Designing a minibinder against a Gemmatimonadota HU family DNA-binding protein

The binder covers a largely basic surface of the target, an HU family DNA-binding protein from Gemmatimonadota. The surface consists mostly of strands rich in lysine and arginine, together with the start of a helix.

Target sequence: MRKSEFIDKVARKAEMSRESAARAVEAIFDTAGGALSDAIRASGVVSIPGFGKFRTKKRAARRGRNPQTGELIDIPERMVIQFTAGKGLQEILSESDSKSDRPAGGKTKSKSGAKKRPG

Starting binder, 94 residues: SEEEELLRRLRREHKRVMRKLRRLFEELLELGEMEAYELVDEMYDNVEFAFLNYYDEEDPEEKEFYAEQLEKRFELFYRAYIRIERLIRRKRRQ

Predicted structure:
């Protein structure tokens, strides 16, 4: 699924225009000024209960070896970031909708010509 | 309480695992076994993130879930630890 299709889903679920949904998605995920990026810079963690956590941590400087010479080298301190799924998000993988286990039959042809049945 | 008992056990195990990981870093660096070193480096991050996610979680159901994830990281570590220790012993004999 690409970003544009994701935005379409947000628009439908939140009952808003596609333009408003696009702005909402950018307000969350834009790395330059989105809410997620701002919160990571400010606190280093964003926790959305049931969905998961975005977390940074500092990785301490340490020693390694140059693969060509075998000599000891310094590996500098750096920041790392990880997303970890929460319980709710993980459960969508193990607790499928009961309808999803139904065997699919062969495709049936659809007839052309739509019929409308107003109340 | 059961939650306090779990926290004490997981903190103790985390400390033990991190100490073993630091020791593996030193031994693998000395031996020049950099493929295993990179694996240990990745495990170090994964265990640390799993602990932090458990430790600061306030919702009881989410905290229990993160505890389970942390225990899985400990299990993965111990499986790899056995293999890496065998590698180290073999290299020390050469």
């Amino acid at each position: 699924m690409r970003k544009s299709e994701f935005i379409d889903k947000v628009a439908r679920k939140a009952e808003m225009s596609r333009e408003s949904a696009a702005r909402a998605v950018e307000a969350i995920f834009d790395t330059a000024g989105g809410a997620l990026s701002d919160a990571i810079r400010a606190s280093g963690v964003v926790s959305i209960p049931g969905f998961g956590k975005f977390r940074t941590k500092k990785r301490a400087a340490r020693r390694g070896r140059n693969p060509q010479t075998g000599e000891l080298i310094d590996i500098p301190e750096r920041m790392v970031i990880q997303f970890t799924a929460g319980k709710g998000l993980q459960e969508i993988l193990s607790e499928s909708d009961s309808k999803s286990d139904r065997p699919a039959g062969g495709k049936t042809k659809s007839k052309s010509g739509a019929k409308k049945r107003p109340g | 309480s059961e939650e306090e008992e779990l926290l004490r056990r997981l903190r103790r195990e985390h400390k033990r695992v991190m100490r073993k990981l630091r020791r593996l870093f030193e031994e693998l660096l000395e031996l020049g076994e950099m493929e295993a070193y990179e694996l240990v480096d990745e495990m170090y991050d994964n265990v640390e993130f799993a602990f932090l996610n458990y430790y600061d979680e306030e919702d009881p159901e989410e905290k229990e879930f993160y505890a389970e994830q942390l225990e899985k990281r400990f299990e993965l570590f111990y499986r790899a630890y056995i293999r890496i220790e065998r590698l180290i012993r073999r290299k020390r004999r050469q």

The binder's second helix lies along the target's strands, its first helix meets target R63 to R65, and its third reaches target G86, K87 and Q90. Residues belong to the binder unless marked as the target's. Each candidate is made from, and compared with, the best design so far, called the template. All structures and all gains, losses and ties are computed estimates, not measurements.

Under D45E, E71D and E75D, the interface is predicted to become neither stronger nor weaker. The longer E45, on the second helix, keeps the salt bridge to target R59 and trades target K57 for R78, plausibly an even exchange. Positions 71 and 75, on the third helix, have no lasting contact with the target. The starting design remains the template.

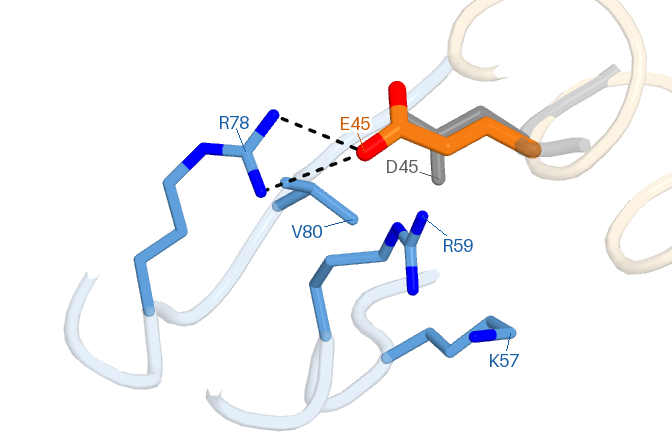
D45E with target K57, R59, R78 and V80, showing the old side chain in gray, the new in orange and target residues in blue. Dashes in these pictures mark polar contacts in a single prediction; the text counts only contacts that most of the models share.

With E26N, F65H and F74L, computed binding is essentially unchanged from the template. H65 rests against target G86, K87 and Q90 as phenylalanine does, and its polar ring adds a hydrogen bond to the backbone of target A85. Positions 26 and 74 have no steady partner. Although E48 also gains a salt bridge to target K57, there is no net benefit, and nothing is kept.

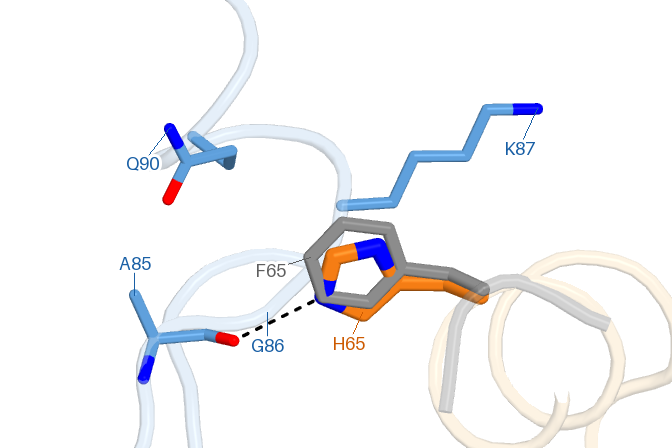
F65H with target A85, G86, K87 and Q90.

For the L29I, N53Y and D56E candidate, predicted binding strength shrinks sharply. I29 and E56 preserve the old contacts, which casts suspicion on position 53 in the second helix. Asparagine there hydrogen bonds to target R55 and T84 and makes a backbone hydrogen bond with target K53. The bulkier tyrosine gives these up and bonds to target Q82 instead, while L52 loses its backbone bond with target R55. The template stays.

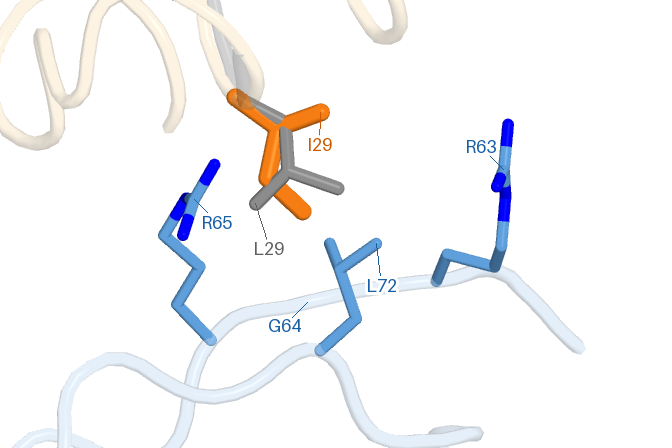
L29I with target R63, G64, R65 and L72, the old binder overlaid on the new pose.

Relative to the template, E48D, L52A and F65H seem to favor complex formation in the model. The shorter D48 adds a salt bridge to target K57, while A52 withdraws from that lysine but keeps its hold on target R55. H65 again bonds to the backbone of target A85. Trimming the side chains around target K57 may help the charges pair, though no substitution is tested alone. This candidate becomes the template.

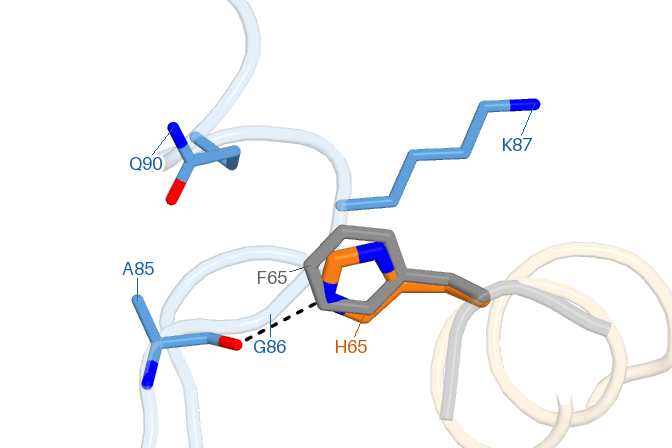
F65H beside target A85, G86, K87 and Q90.

The candidate carrying F49Y, E57Q and E61W is expected to bind far more loosely than the template, and it cannot be placed reliably on the target. In the template, F49 lies across target R55 to K57 and V80 to Q82, E57 pairs with target K53, and E61 only grazes target K87. A hydroxyl in that packed site or the lost charge could be responsible. None is retained.

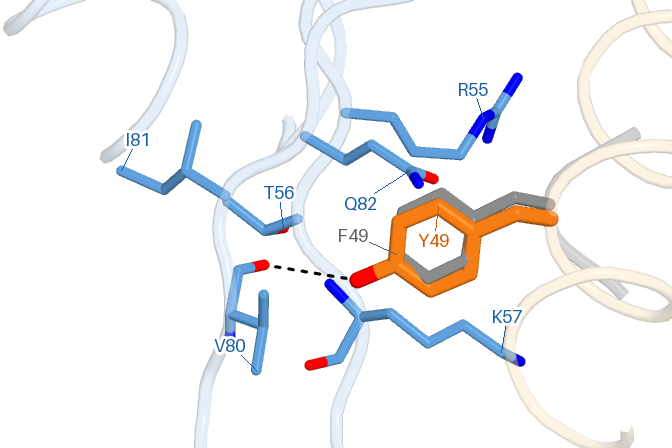
F49Y with target R55 to K57 and V80 to Q82.

Under L29V, D45E and E75D, the modelled interface is about as strong as before. The smaller V29 keeps its backbone bond with target R65 and its contact with target R63, but packs less widely. E45 leaves target R59 for V80, and position 75 still has no partner. These losses appear tolerable, and the template is unchanged.

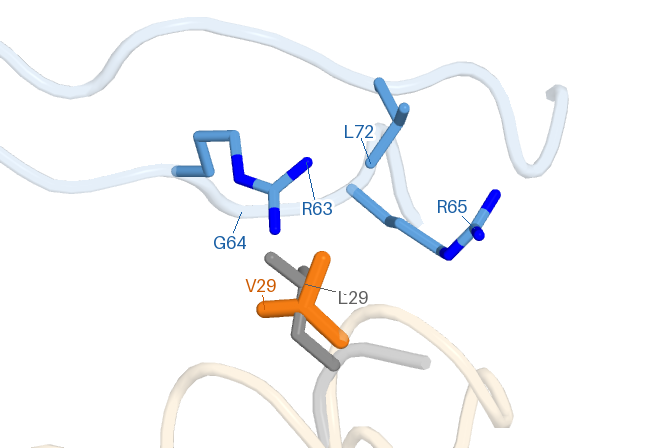
L29V with target R63, G64, R65 and L72.

With L29V, G32A and F74L, predicted binding improves on the template. V29 lets go of target L72, while the methyl group of A32, in the loop after the first helix, settles against target R65, which glycine only brushes. L74 makes no steady contact. Nearby, F25 now meets target R62 and E30 pairs with target R63, suggesting that this end of the binder seats better. All three substitutions enter the template.

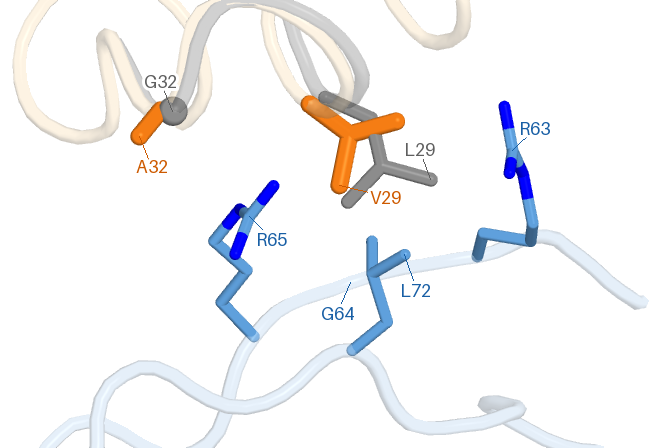
L29V and G32A with target R63 to R65 and L72, the old binder overlaid on the new pose.

For the D45E, A50G and E71D candidate, computed binding strength falls steeply. E45 still pairs with target R59, and neither other position engages the target, so direct contacts explain little, although E30 loses its salt bridge to target R63. Since D45E and E71D are tolerated earlier, one inference is that flexible glycine destabilizes the second helix beside F49. The candidate is dropped.

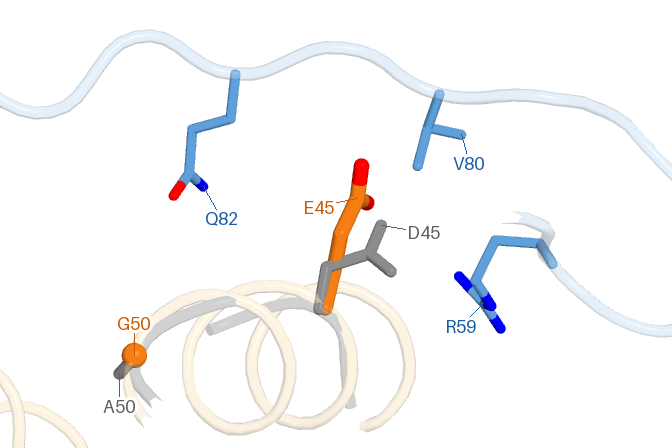
D45E and A50G with target R59, V80 and Q82.

Relative to the template, E26Y, D41W and N53M are predicted to strongly disfavor complex formation, and no dependable arrangement emerges. The substitutions remove the charges that pair E26 with target R63 and D41 with target R59 and R62, along with the amide that bonds to target R55 and T84. Large uncharged side chains probably suit these polar partners poorly. The template stands.

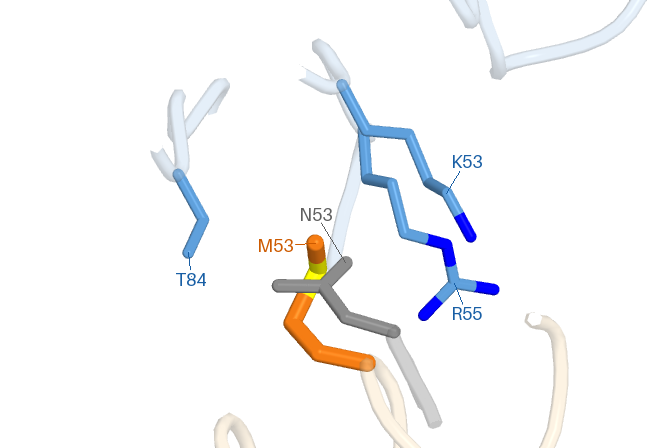
N53M with target K53, R55 and T84.

The Y37K, Y44K and E64D candidate is modelled as a much looser binder, with its position on the target uncertain. In the template, Y37 hydrogen bonds to target R62 and the backbone of target R63, Y44 leans on target R59, and E64 has no regular partner. Lysines facing these arginines would plausibly be repelled. Nothing carries forward.

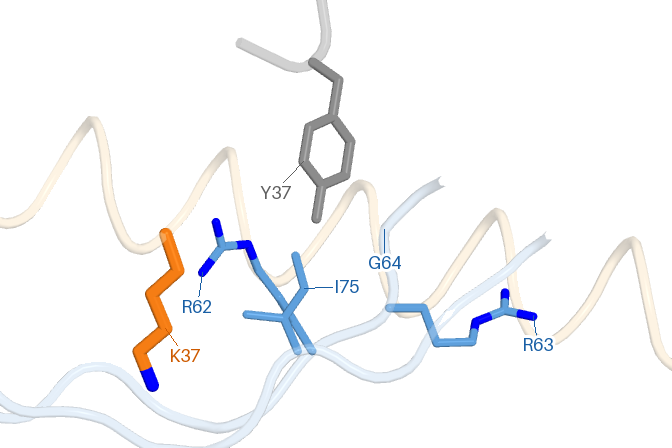
Y37K with target R62, R63, G64 and I75, the candidate overlaid on the earlier design's pose.

Under A32G, M34Y and E62Y, the interface is expected to become far weaker, and the model settles on no trustworthy complex. A32 and M34 both touch target R65 in the template, and E62 bonds to the backbone of target K87. Removing the methyl group and adding rings may disturb both ends of the interface. The template is kept.

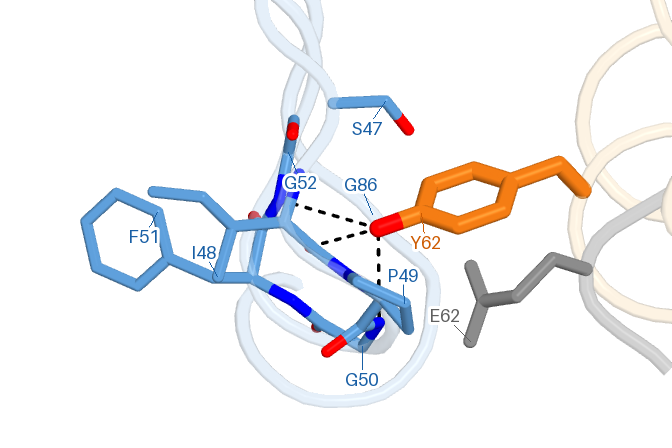
E62Y with target S47 to G52 and G86.

With V29L, F49N and H65F, computed binding is greatly weakened. Positions 29 and 65 return to their starting residues, regaining contact with target L72 and losing the bond to target A85. N49 hydrogen bonds to target K57 and Q82 but gives up most of the phenyl ring's packing across the strands. Polar bonds seem a poor replacement for that coverage, though the reversions may contribute. The candidate is set aside.

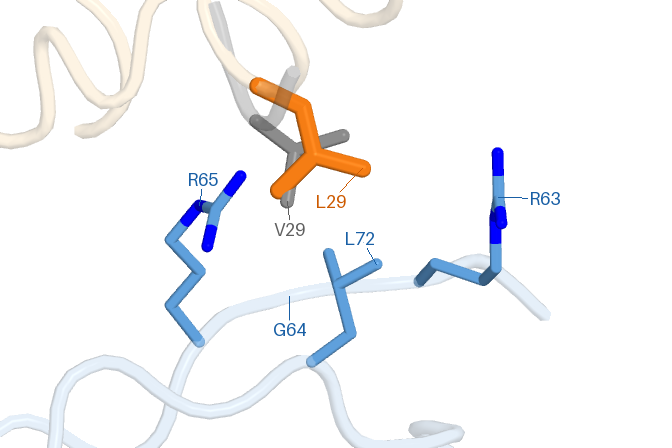
V29L with target R63, G64, R65 and L72.

For the F25M, D45N and L76A candidate, predicted binding strength persists. M25 only skims target R59 and R62, N45 replaces the salt bridge to target R59 with a hydrogen bond, and position 76 has no steady contact. Neither the ring at 25 nor the charge at 45 appears essential. The template does not change.

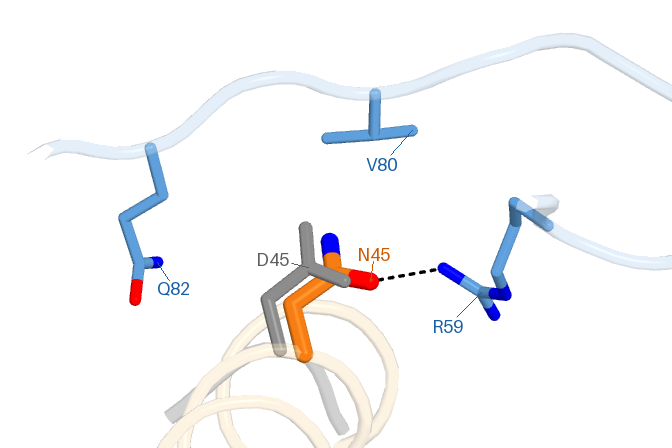
D45N with target R59, V80 and Q82.

Relative to the template, D45M, N46D and Y66E seem to disfavor complex formation in the model. M45 touches target R59 and V80 but cannot pair charges, and position 46 remains at the fringe of target Q82. E66 swaps the tyrosine's packing against target K53, T84 and G86 for a salt bridge to that lysine. N53 and D56 lose bonds with the same lysine, so the new acid may be competing with them. None is adopted.

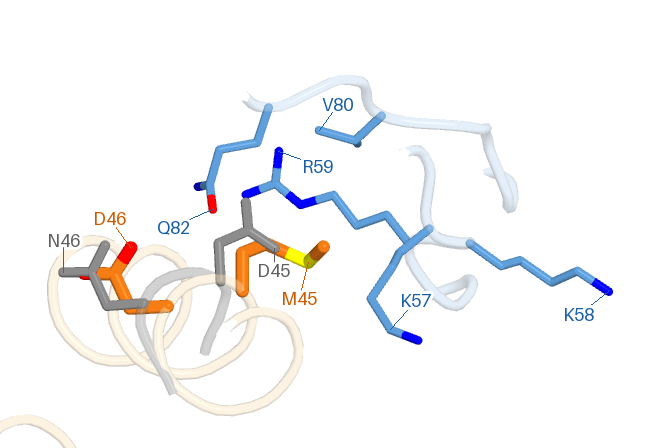
D45M and N46D with target K57 to R59, V80 and Q82.

The A32L, F49Y and E57Q candidate is predicted to bind far more loosely than the template. L32 still meets target R65. Y49 gains hydrogen bonds to the target backbone but no longer packs against target T56, V80 and I81, and Q57 loses the salt bridge to target K53. F49Y and E57Q again appear together, so their effects cannot be separated. The template holds.

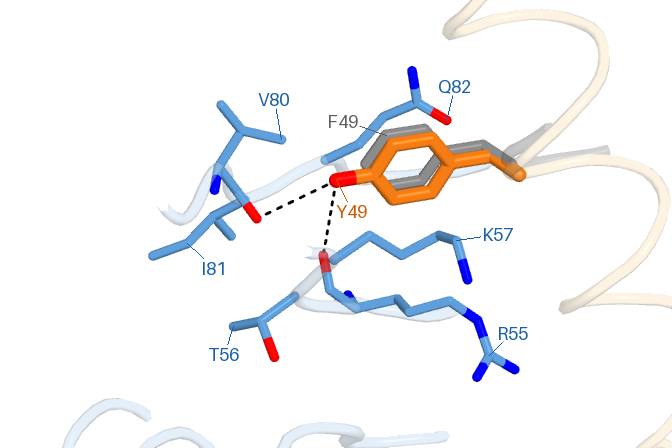
F49Y beside target R55 to K57 and V80 to Q82.

Under N53H, E57A and Y66E, the computed interface becomes much weaker, with no reliable placement of the binder. All three original residues touch target K53, and N53 and Y66 also reach target T84. Changing them together probably dismantles a cluster of hydrogen bonding, charge pairing and ring packing. The candidate is discarded.

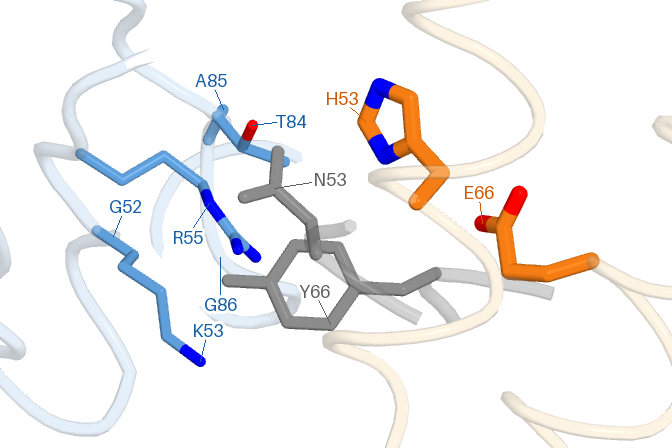
N53H and Y66E with target G52, K53, R55 and T84 to G86.

With F25D, D48E and E68W, predicted binding is severely weakened. D25 gains a salt bridge to target R62, E48 keeps the one to target K57, and W68 finds no steady partner, so these contacts do not explain the drop. Indirect effects may matter, since Y37 loses its hydrogen bond to target R62 and E30 its pairing with target R63. The template remains.

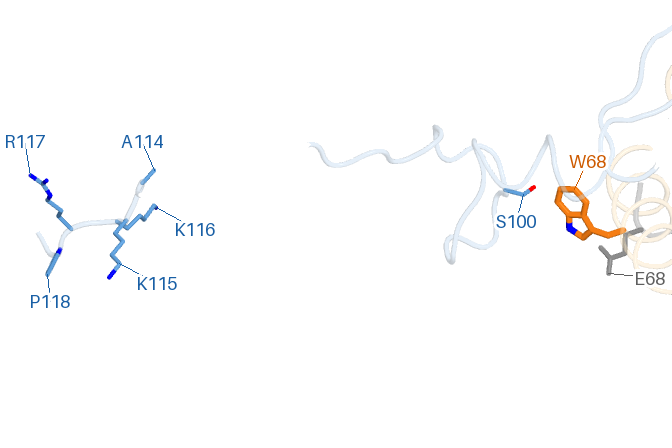
E68W with target S100 and A114 to P118.

For the V29L, E38H and D45A candidate, modelled binding strength shrinks. Here L29 loses its packing and backbone bond with target R65, A45 hardly reaches target R59, and position 38 has no lasting contact. Leucine keeps that bond in other designs, so its loss may reflect the combination rather than leucine itself. These substitutions are not kept.

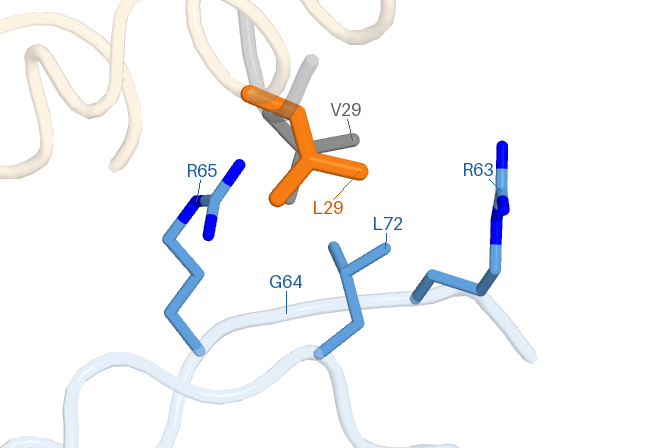
V29L beside target R63, G64, R65 and L72.

The best design overall carries L29V, G32A, E48D, L52A, F65H and F74L. It is predicted to bind better than the starting design, and its interface is modelled with confidence.

Final binder: SEEEELLRRLRREHKRVMRKLRRLFEELVELAEMEAYELVDEMYDNVDFAFANYYDEEDPEEKEHYAEQLEKRLELFYRAYIRIERLIRRKRRQ

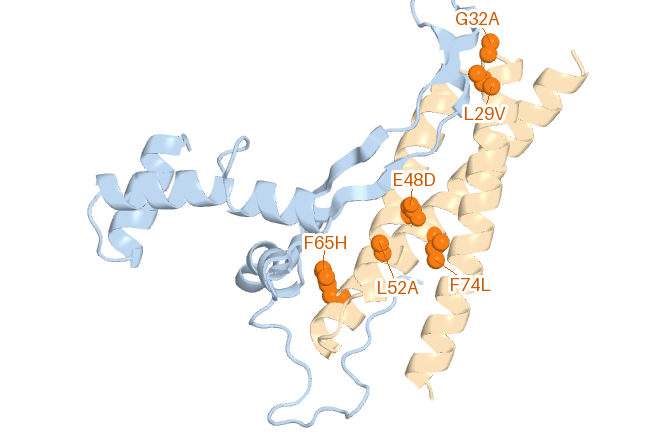
The final complex, with the target pale blue, the binder pale orange and side chains that differ from the start as orange spheres.

The predictions favor a binder that lines the target's basic strands with acids: D41 at target R59 and R62, D48 at target K57, D56 and E57 at target K53, and E26 and E30 at target R63. Among these, they favor a plain phenyl ring at 49, a small hydrogen-bonding amide at 53, and tyrosines at 37, 44 and 66. Compact side chains at 29, 32 and 52 and histidine at 65 belong to the preferred combinations, though their separate contributions are unresolved.

Position 45 can accept aspartate, asparagine or, in some combinations, glutamate, whereas candidates with nonpolar residues there fare worse. The predictions also argue against lysines facing the target's arginines, glycine within the second helix, bulkier residues at 53, and new polar contacts that come at the cost of existing packing or hydrogen bonds.